Scientist: The target is a bacterial transcriptional regulatory protein, possibly a single domain of it. The site is a mostly helical surface edged by loops, and the starting design is a 63-residue minibinder.

Target: MRGTSLSDIARDAGVQRGSLYNAFGSKEALFLQAYERYAGDYLLALQKALGAGSLRKRLTAFFDLTIVNFRSGSPPRGCPTTRGLMELGAVEGEGLDEDARQAFANLISRITALVQDTLSAGAKRGEFNGNPAVAALHIITVTRGLAVLERAFGDDAQLRKIASHTIDLVLGKAGG

Starting design: PTFLDYLLEALDEAFEAIGDDDDDDESSFEEYLRRLASFAKEFGFEIDEDEIEERLERRLRRR

Here is the predicted structure of the unmutated complex.
Amino acid sequence: MRGTSLSDIARDAGVQRGSLYNAFGSKEALFLQAYERYAGDYLLALQKALGAGSLRKRLTAFFDLTIVNFRSGSPPRGCPTTRGLMELGAVEGEGLDEDARQAFANLISRITALVQDTLSAGAKRGEFNGNPAVAALHIITVTRGLAVLERAFGDDAQLRKIASHTIDLVLGKAGG
Amino acid sequence: PTFLDYLLEALDEAFEAIGDDDDDDESSFEEYLRRLASFAKEFGFEIDEDEIEERLERRLRRR
Repeated sequence: MRGTSLSDIARDAGVQRGSLYNAFGSKEALFLQAYERYAGDYLLALQKALGAGSLRKRLTAFFDLTIVNFRSGSPPRGCPTTRGLMELGAVEGEGLDEDARQAFANLISRITALVQDTLSAGAKRGEFNGNPAVAALHIITVTRGLAVLERAFGDDAQLRKIASHTIDLVLGKAGG
Repeated sequence: PTFLDYLLEALDEAFEAIGDDDDDDESSFEEYLRRLASFAKEFGFEIDEDEIEERLERRLRRR
């Protein structure tokens, strides 16, 4: 419902907003504030990793930073954004769960755009002959799989082999 | 920084913005931090309880 808050929905259903707010109110707002700053810092780091060198160097640095991000922290590991999207689903909703879903999806979309822009620039320099939009989606799809595999097995060498293989597929082998 | 760092920063800013009242103690901060961390876990963000304890202890020693 456009403009409808959790308070309005709870009141209509005979549920007092107080009990919903105690469970999720200002905690959800503070969480999203923390998440947005995390996402912003992460995007800046990815942009820097994609910033210089040959297209192969840029994509290698992107995957390196991505894998380091999945492995950071003392358990747990993986990508919180990917896990958050899996918990909430992809379908639009209302209220604070929808705000969280949109924040998570927005980060993935912005990362995809950074990779697509990088591939487009490489295409202009003759370093890439594919479709930048499709190749960016391919790369992002692989990164979501890397998050799951890191969570399941924690095998750094495996993740890096997949990344290297993906770059080779996207750019063509050494003859590229 | 870990995601816990971002949670701590958001909470510090929130407490600063509303102006700590006379019963502003580490109990209230700790309670909100633990509730915030529990909420983050429901979205799939994992927060290490031992790390929370370490940060709260470090915070007390600095105050």

Colleague: All the structures and binding outcomes here are computed, not measured.

Scientist: First comes binder Tyr32→Leu/Phe39→Tyr. Tyr32 has no lasting target contact, while Phe39 lies against target Lys27, Glu28 and Phe31. Help, hindrance or neither?

Colleague: A predicted help, so this becomes the current lead. Tyr39 keeps those contacts and hydrogen-bonds to target Asp97, while Leu32 makes no lasting contact. The added hydroxyl may explain the gain, though neither change is isolated.

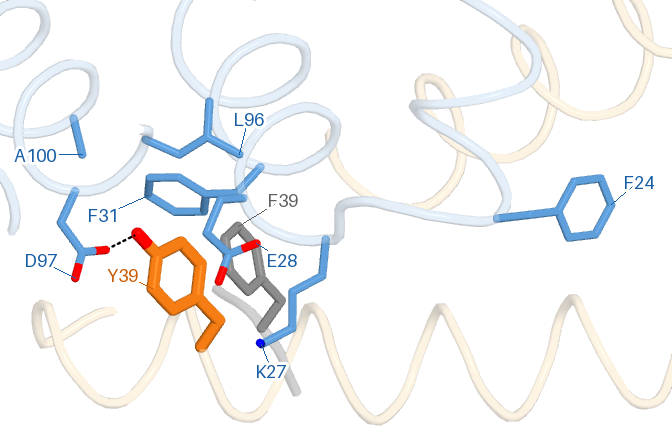
Phe39→Tyr near target Lys27, Glu28, Phe31 and Asp97, with the old side chain gray, the new one orange and target residues blue. Here and below, any dashes link polar atoms that lie close in one sampled model; the discussion ignores those that don't recur across predictions.

Scientist: In Ile18→Val/Glu46→Asp, Ile18 touches target Leu20, and loop residue Glu46 forms a salt bridge with target Arg77. Tighter or looser than the current lead?

Colleague: Neither; predicted affinity matches, and the lead stays. Val18 meets target Phe24 instead. Asp46 keeps the bridge and hydrogen-bonds to the target's Ser74 backbone. Preserving each side chain's character probably softens the swap.

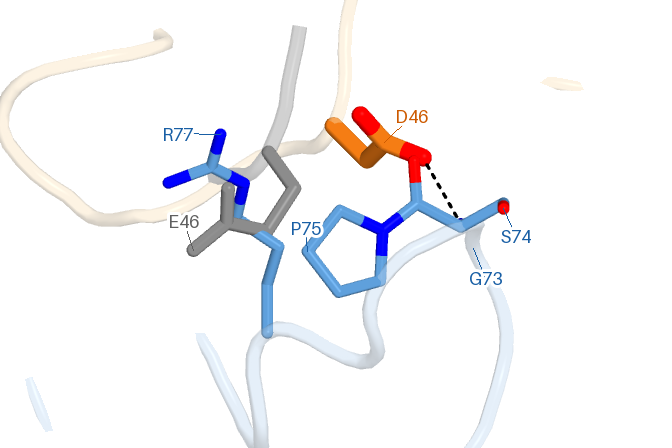
Glu46→Asp beside target Gly73, Ser74, Pro75 and Arg77.

Scientist: Evaluate Ser28→Arg, at a position in the binder's second helix with no regular target contact.

Colleague: Equivalent in the predictions, so it isn't kept. Arginine finds no stable partner either, which presumably leaves its charge little to do.

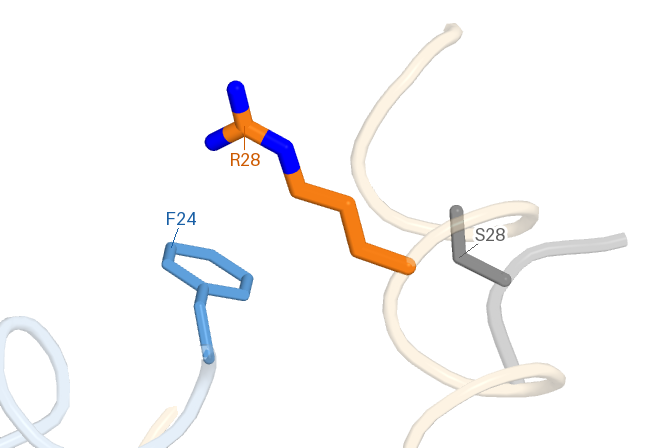
Ser28→Arg with target Phe24.

Scientist: What would you expect from Leu7→Asp/Glu9→His? In the first helix, Leu7 grazes target Ala34 and Glu9 forms a salt bridge with target Arg37.

Colleague: Probably much weaker binding, so it's dropped. No reliable bound arrangement emerges, leaving no new contacts to read. Putting charge at a hydrophobic position and removing an acidic partner could both hurt.

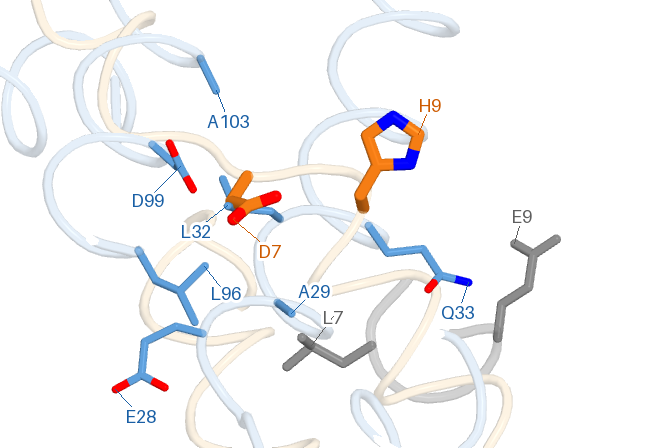
Leu7→Asp/Glu9→His overlaid on the earlier design's pose, with target Glu28, Ala29, Leu32 and Gln33.

Scientist: What happens with Leu4→Gln/Phe43→Leu? Leu4 is clear of the target, while Phe43 contacts target Phe31, Gly84, Leu88 and Phe104.

Colleague: Binding likely falls sharply, and the lead stands. Leu43 reaches only target Phe31 and Leu88, and Gln4 stays clear. The aromatic ring may fill this hydrophobic patch better, though Gln4 could also affect the binder's fold.

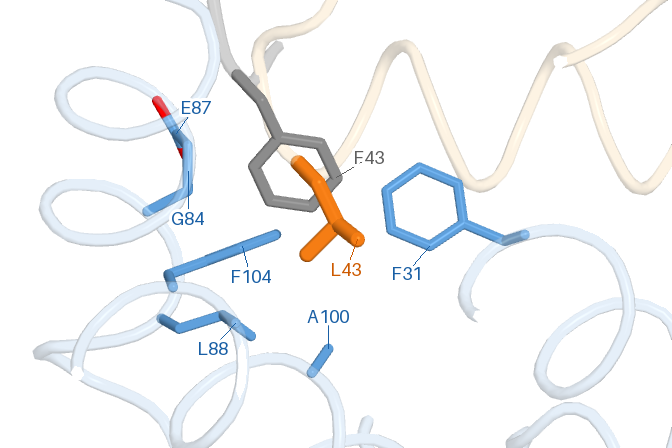
Phe43→Leu among target Phe31, Gly84, Leu88 and Phe104.

Scientist: Your verdict on Tyr6→Val/Arg35→Gln? Tyr6 rests on target Ala34, Arg37 and Tyr38 and hydrogen-bonds to Asp41. Arg35 just brushes target Lys27.

Colleague: A large predicted hindrance, so it's discarded. The binder shifts, Gln35 meets target Ile9, and Val6 keeps its other neighbors but loses target Asp41. Valine has neither tyrosine's reach nor its hydroxyl, a plausible cause.

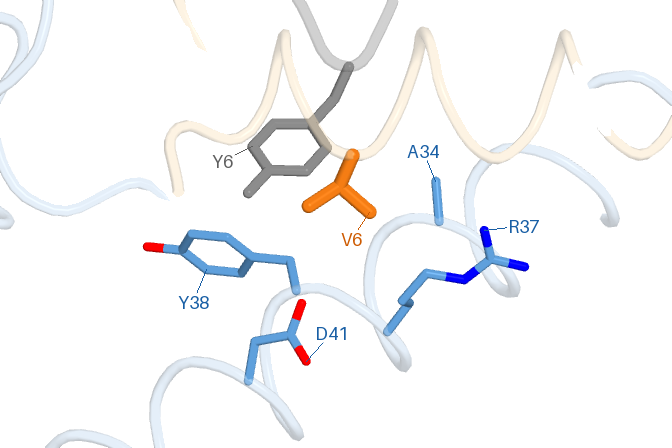
Tyr6→Val beside target Ala34, Arg37, Tyr38 and Asp41.

Scientist: Is Phe3→Ile/Phe45→Asn tighter or looser? Phe3 sits against target Phe31, Ala34, Tyr35 and Tyr38, and Phe45 against target Phe31, Tyr35 and Pro80.

Colleague: Far looser by prediction, and not kept. The binder has no dependable placement. Removing both rings probably dismantles an aromatic cluster, but their shares can't be separated.

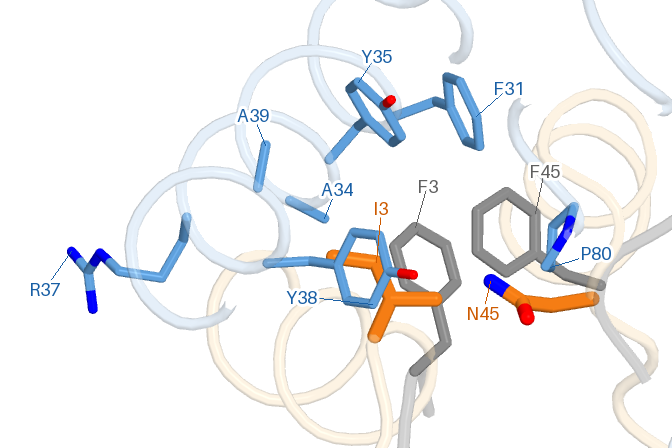
Phe3→Ile/Phe45→Asn overlaid on the earlier design's pose, with target Phe31, Tyr35, Tyr38 and Pro80.

Scientist: Evaluate Phe3→Met/Ala17→Ser. Phe3 has those same contacts, and Ala17 has no persistent ones.

Colleague: A worse binder, as modelled, so the lead holds. Met3 retains target Tyr35 and Tyr38 but loses Phe31 and Ala34, while Ser17 adds no contact. A flexible hydrophobic chain seems an incomplete substitute for a flat ring.

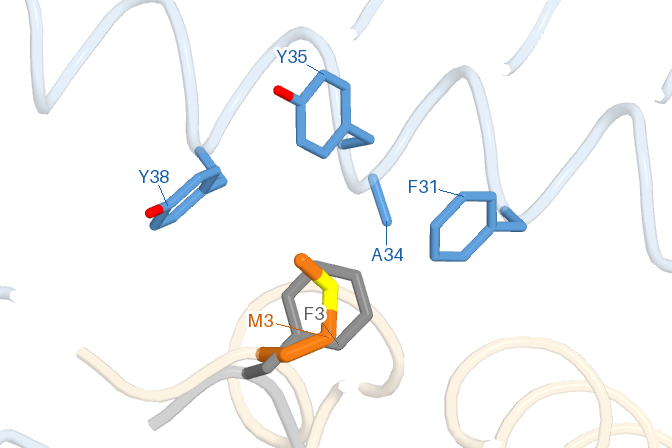
Phe3→Met against target Phe31, Ala34, Tyr35 and Tyr38.

Scientist: What should Arg35→Glu do, given arginine's glancing contact with target Lys27?

Colleague: Probably strengthen binding, and it becomes the current lead. Glu35 also only skims that lysine, so its contacts don't explain the gain. A negative charge may suit the lysine's surroundings better than a positive one. The earlier glutamine can't test this, since it came with the loss of binder Tyr6.

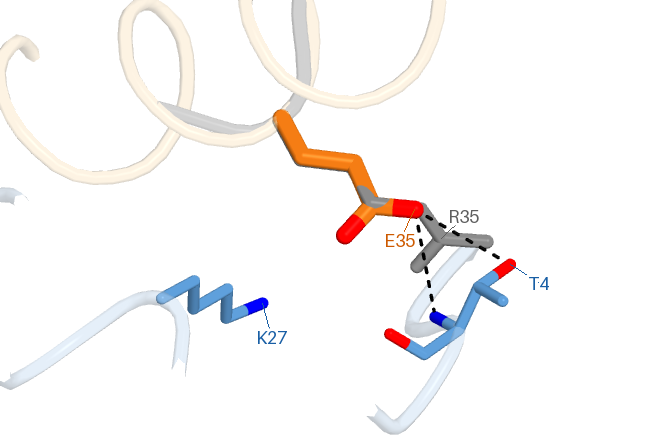
Arg35→Glu near target Thr4 and Lys27, with the old binder overlaid on the new pose.

Scientist: What happens with Asp22→Tyr/Phe43→Glu? Loop residue Asp22 has no firm contact, and Phe43 now touches target Phe31 and Phe104.

Colleague: Binding likely goes down, so neither change stays. Tyr22 grazes target Val15 and Arg17. Glu43 touches target Phe31 and Leu96 but, like leucine earlier, misses Phe104, again suggesting that the ring matters.

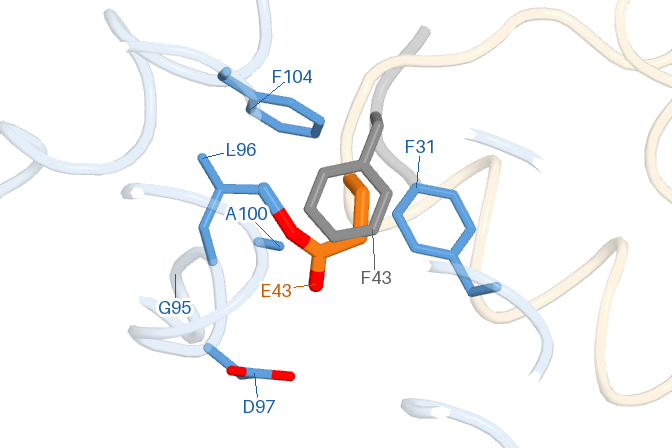
Phe43→Glu among target Phe31, Leu96, Asp97 and Phe104.

Scientist: Ser28 still lacks a target partner. Does Ser28→Gln help or hinder?

Colleague: Neither, the predictions say, and serine stays. Gln28 only brushes target Arg17 and Leu20. As with arginine, the position looks too peripheral to matter much.

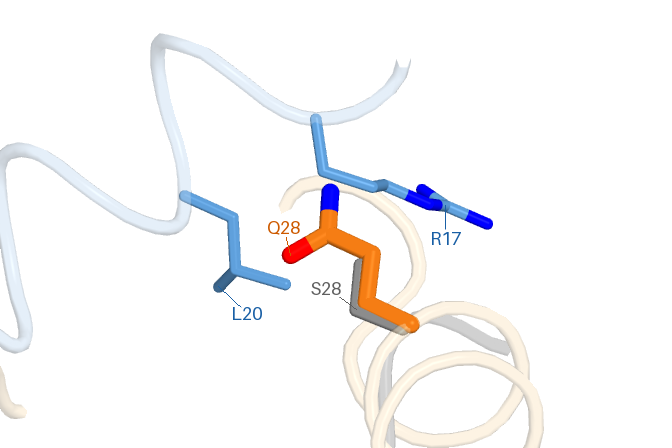
Ser28→Gln near target Arg17 and Leu20, with the old binder overlaid on the new pose.

Scientist: In Leu7→Tyr/Ala14→Leu, Leu7 lightly touches target Ala34, and Ala14 sits against target Phe24. Tighter or looser?

Colleague: Much looser in the model, so it's set aside. Tyr7 adds target Phe31 and Leu14 adds target Leu30, but the binder moves and its Leu32 loses target Phe24. The extra bulk may keep the helix from seating well.

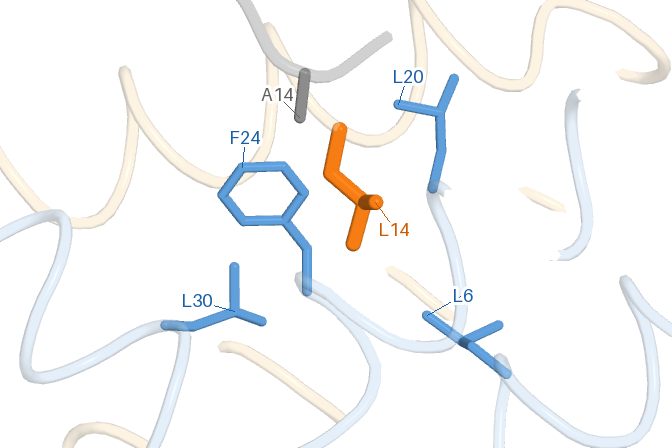
Ala14→Leu near target Leu6, Leu20, Phe24 and Leu30.

Scientist: Evaluate Tyr6→Ile/Glu46→Ser. Tyr6 still spans target Ala34, Arg37 and Tyr38 and hydrogen-bonds to Asp41, while Glu46 touches target Arg77.

Colleague: A far worse predicted binder, and it isn't kept. Ser46 trades target Arg77 for backbone hydrogen bonds to Ser74 and Pro75. Ile6, like valine, loses target Asp41. That shared loss points toward tyrosine's importance, though both variants carry another change.

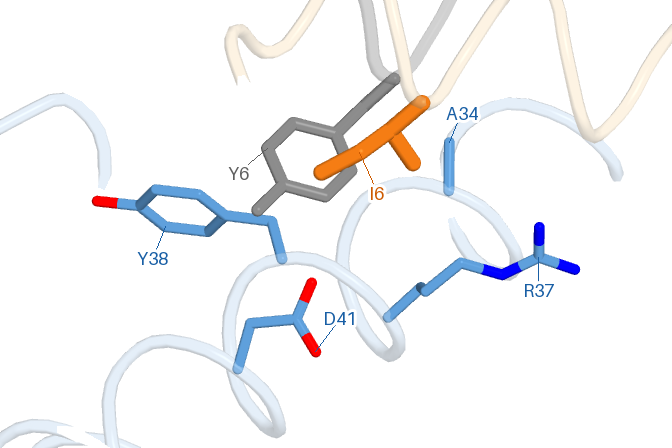
Tyr6→Ile beside target Ala34, Arg37, Tyr38 and Asp41.

Scientist: What do you expect of Ile18→Val/Asp22→Glu? Ile18 now contacts target Ser19, Leu20, Ala23 and Phe24, while Asp22 remains unengaged.

Colleague: Probably no difference, so the lead is unchanged. Val18 keeps target Ser19 and Leu20, and Glu22 finds no partner. Binder Ala10 and Leu11 pick up target Leu30, perhaps offsetting valine's shorter reach.

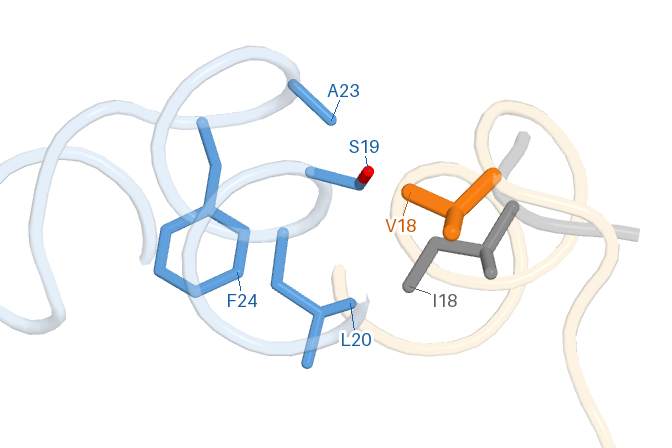
Ile18→Val beside target Ser19, Leu20, Ala23 and Phe24.

Scientist: What happens with Phe29→Tyr/Leu36→Ala? Phe29 has no consistent contact, and Leu36 lies against target Lys27, Leu30 and Phe31.

Colleague: Binding likely goes up, making this the current lead. Tyr29 reaches target Leu20, while Ala36 keeps target Lys27 and Leu30 but loses Phe31. Binder Leu7, Leu11 and Glu35 gain contacts too. The smaller residue may let the helices settle closer, but either change could be responsible.

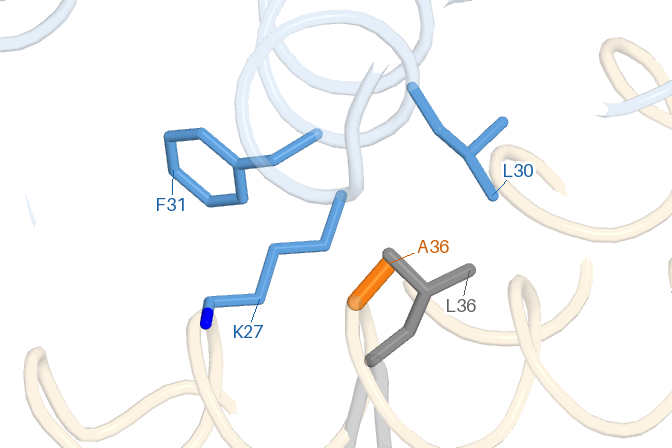
Leu36→Ala against target Lys27, Leu30 and Phe31.

Scientist: And your verdict on Leu7→Asn/Tyr39→Phe? Leu7 now rests on target Leu30 and Ala34, and Tyr39 on target Glu28 and Phe31.

Colleague: A major predicted hindrance, so the lead stays. Asn7 loses target Leu30, while Phe39 adds target Lys27 and Leu96. Asparagine probably suits that hydrophobic spot poorly. The missing hydroxyl might also count, although this lead shows no hydrogen bond from Tyr39.

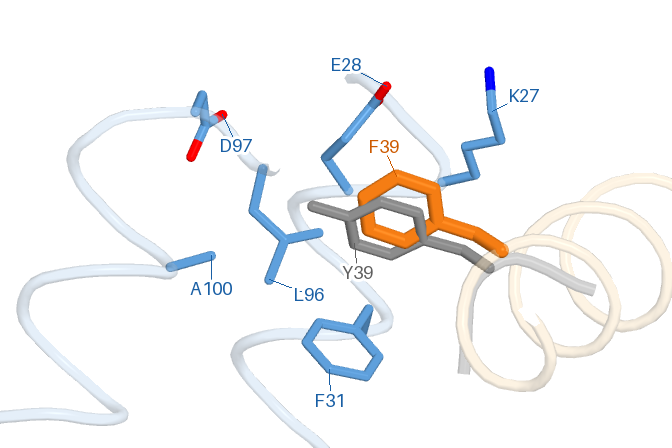
Tyr39→Phe near target Lys27, Glu28, Phe31 and Leu96.

Scientist: Which design is best overall?

Colleague: The one carrying Phe29→Tyr/Tyr32→Leu/Arg35→Glu/Leu36→Ala/Phe39→Tyr. It is predicted to bind far better than the start, with a confidently modelled interface.

Final design: PTFLDYLLEALDEAFEAIGDDDDDDESSYEELLREAASYAKEFGFEIDEDEIEERLERRLRRR

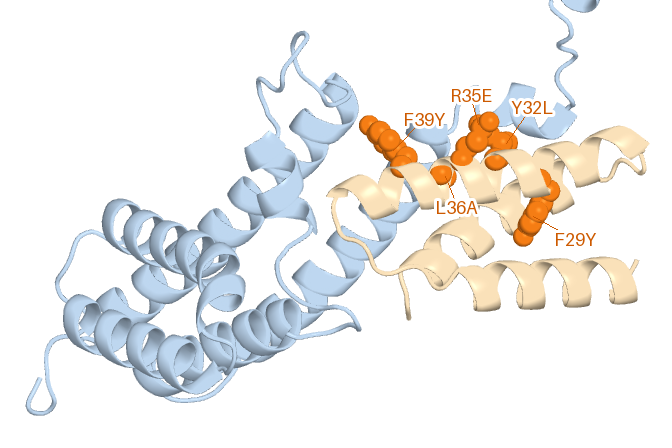
The final complex, with the target pale blue, the binder pale orange and side chains that differ from the start as orange spheres.

Scientist: So what does this target want from a binder?

Colleague: The predictions favor aromatic rings around target Phe31, supplied by binder Phe3, Tyr39, Phe43 and Phe45, plus binder Tyr6 reaching target Asp41. Along the target's Leu20, Phe24 and Leu30 patch, they favor moderately sized hydrophobic residues such as binder Leu7, Leu11 and Leu32, with alanine at 14 and 36 and tyrosine at 29. Most of this rests on contacts and paired changes. The clearest isolated preference is binder glutamate over arginine at 35, beside target Lys27.

Binder position 28 tolerates different polar residues, and 18 accepts valine. The predictions argue against removing the rings at 3, 6, 43 and 45, making 7 polar or charged, or enlarging 7 and 14 together.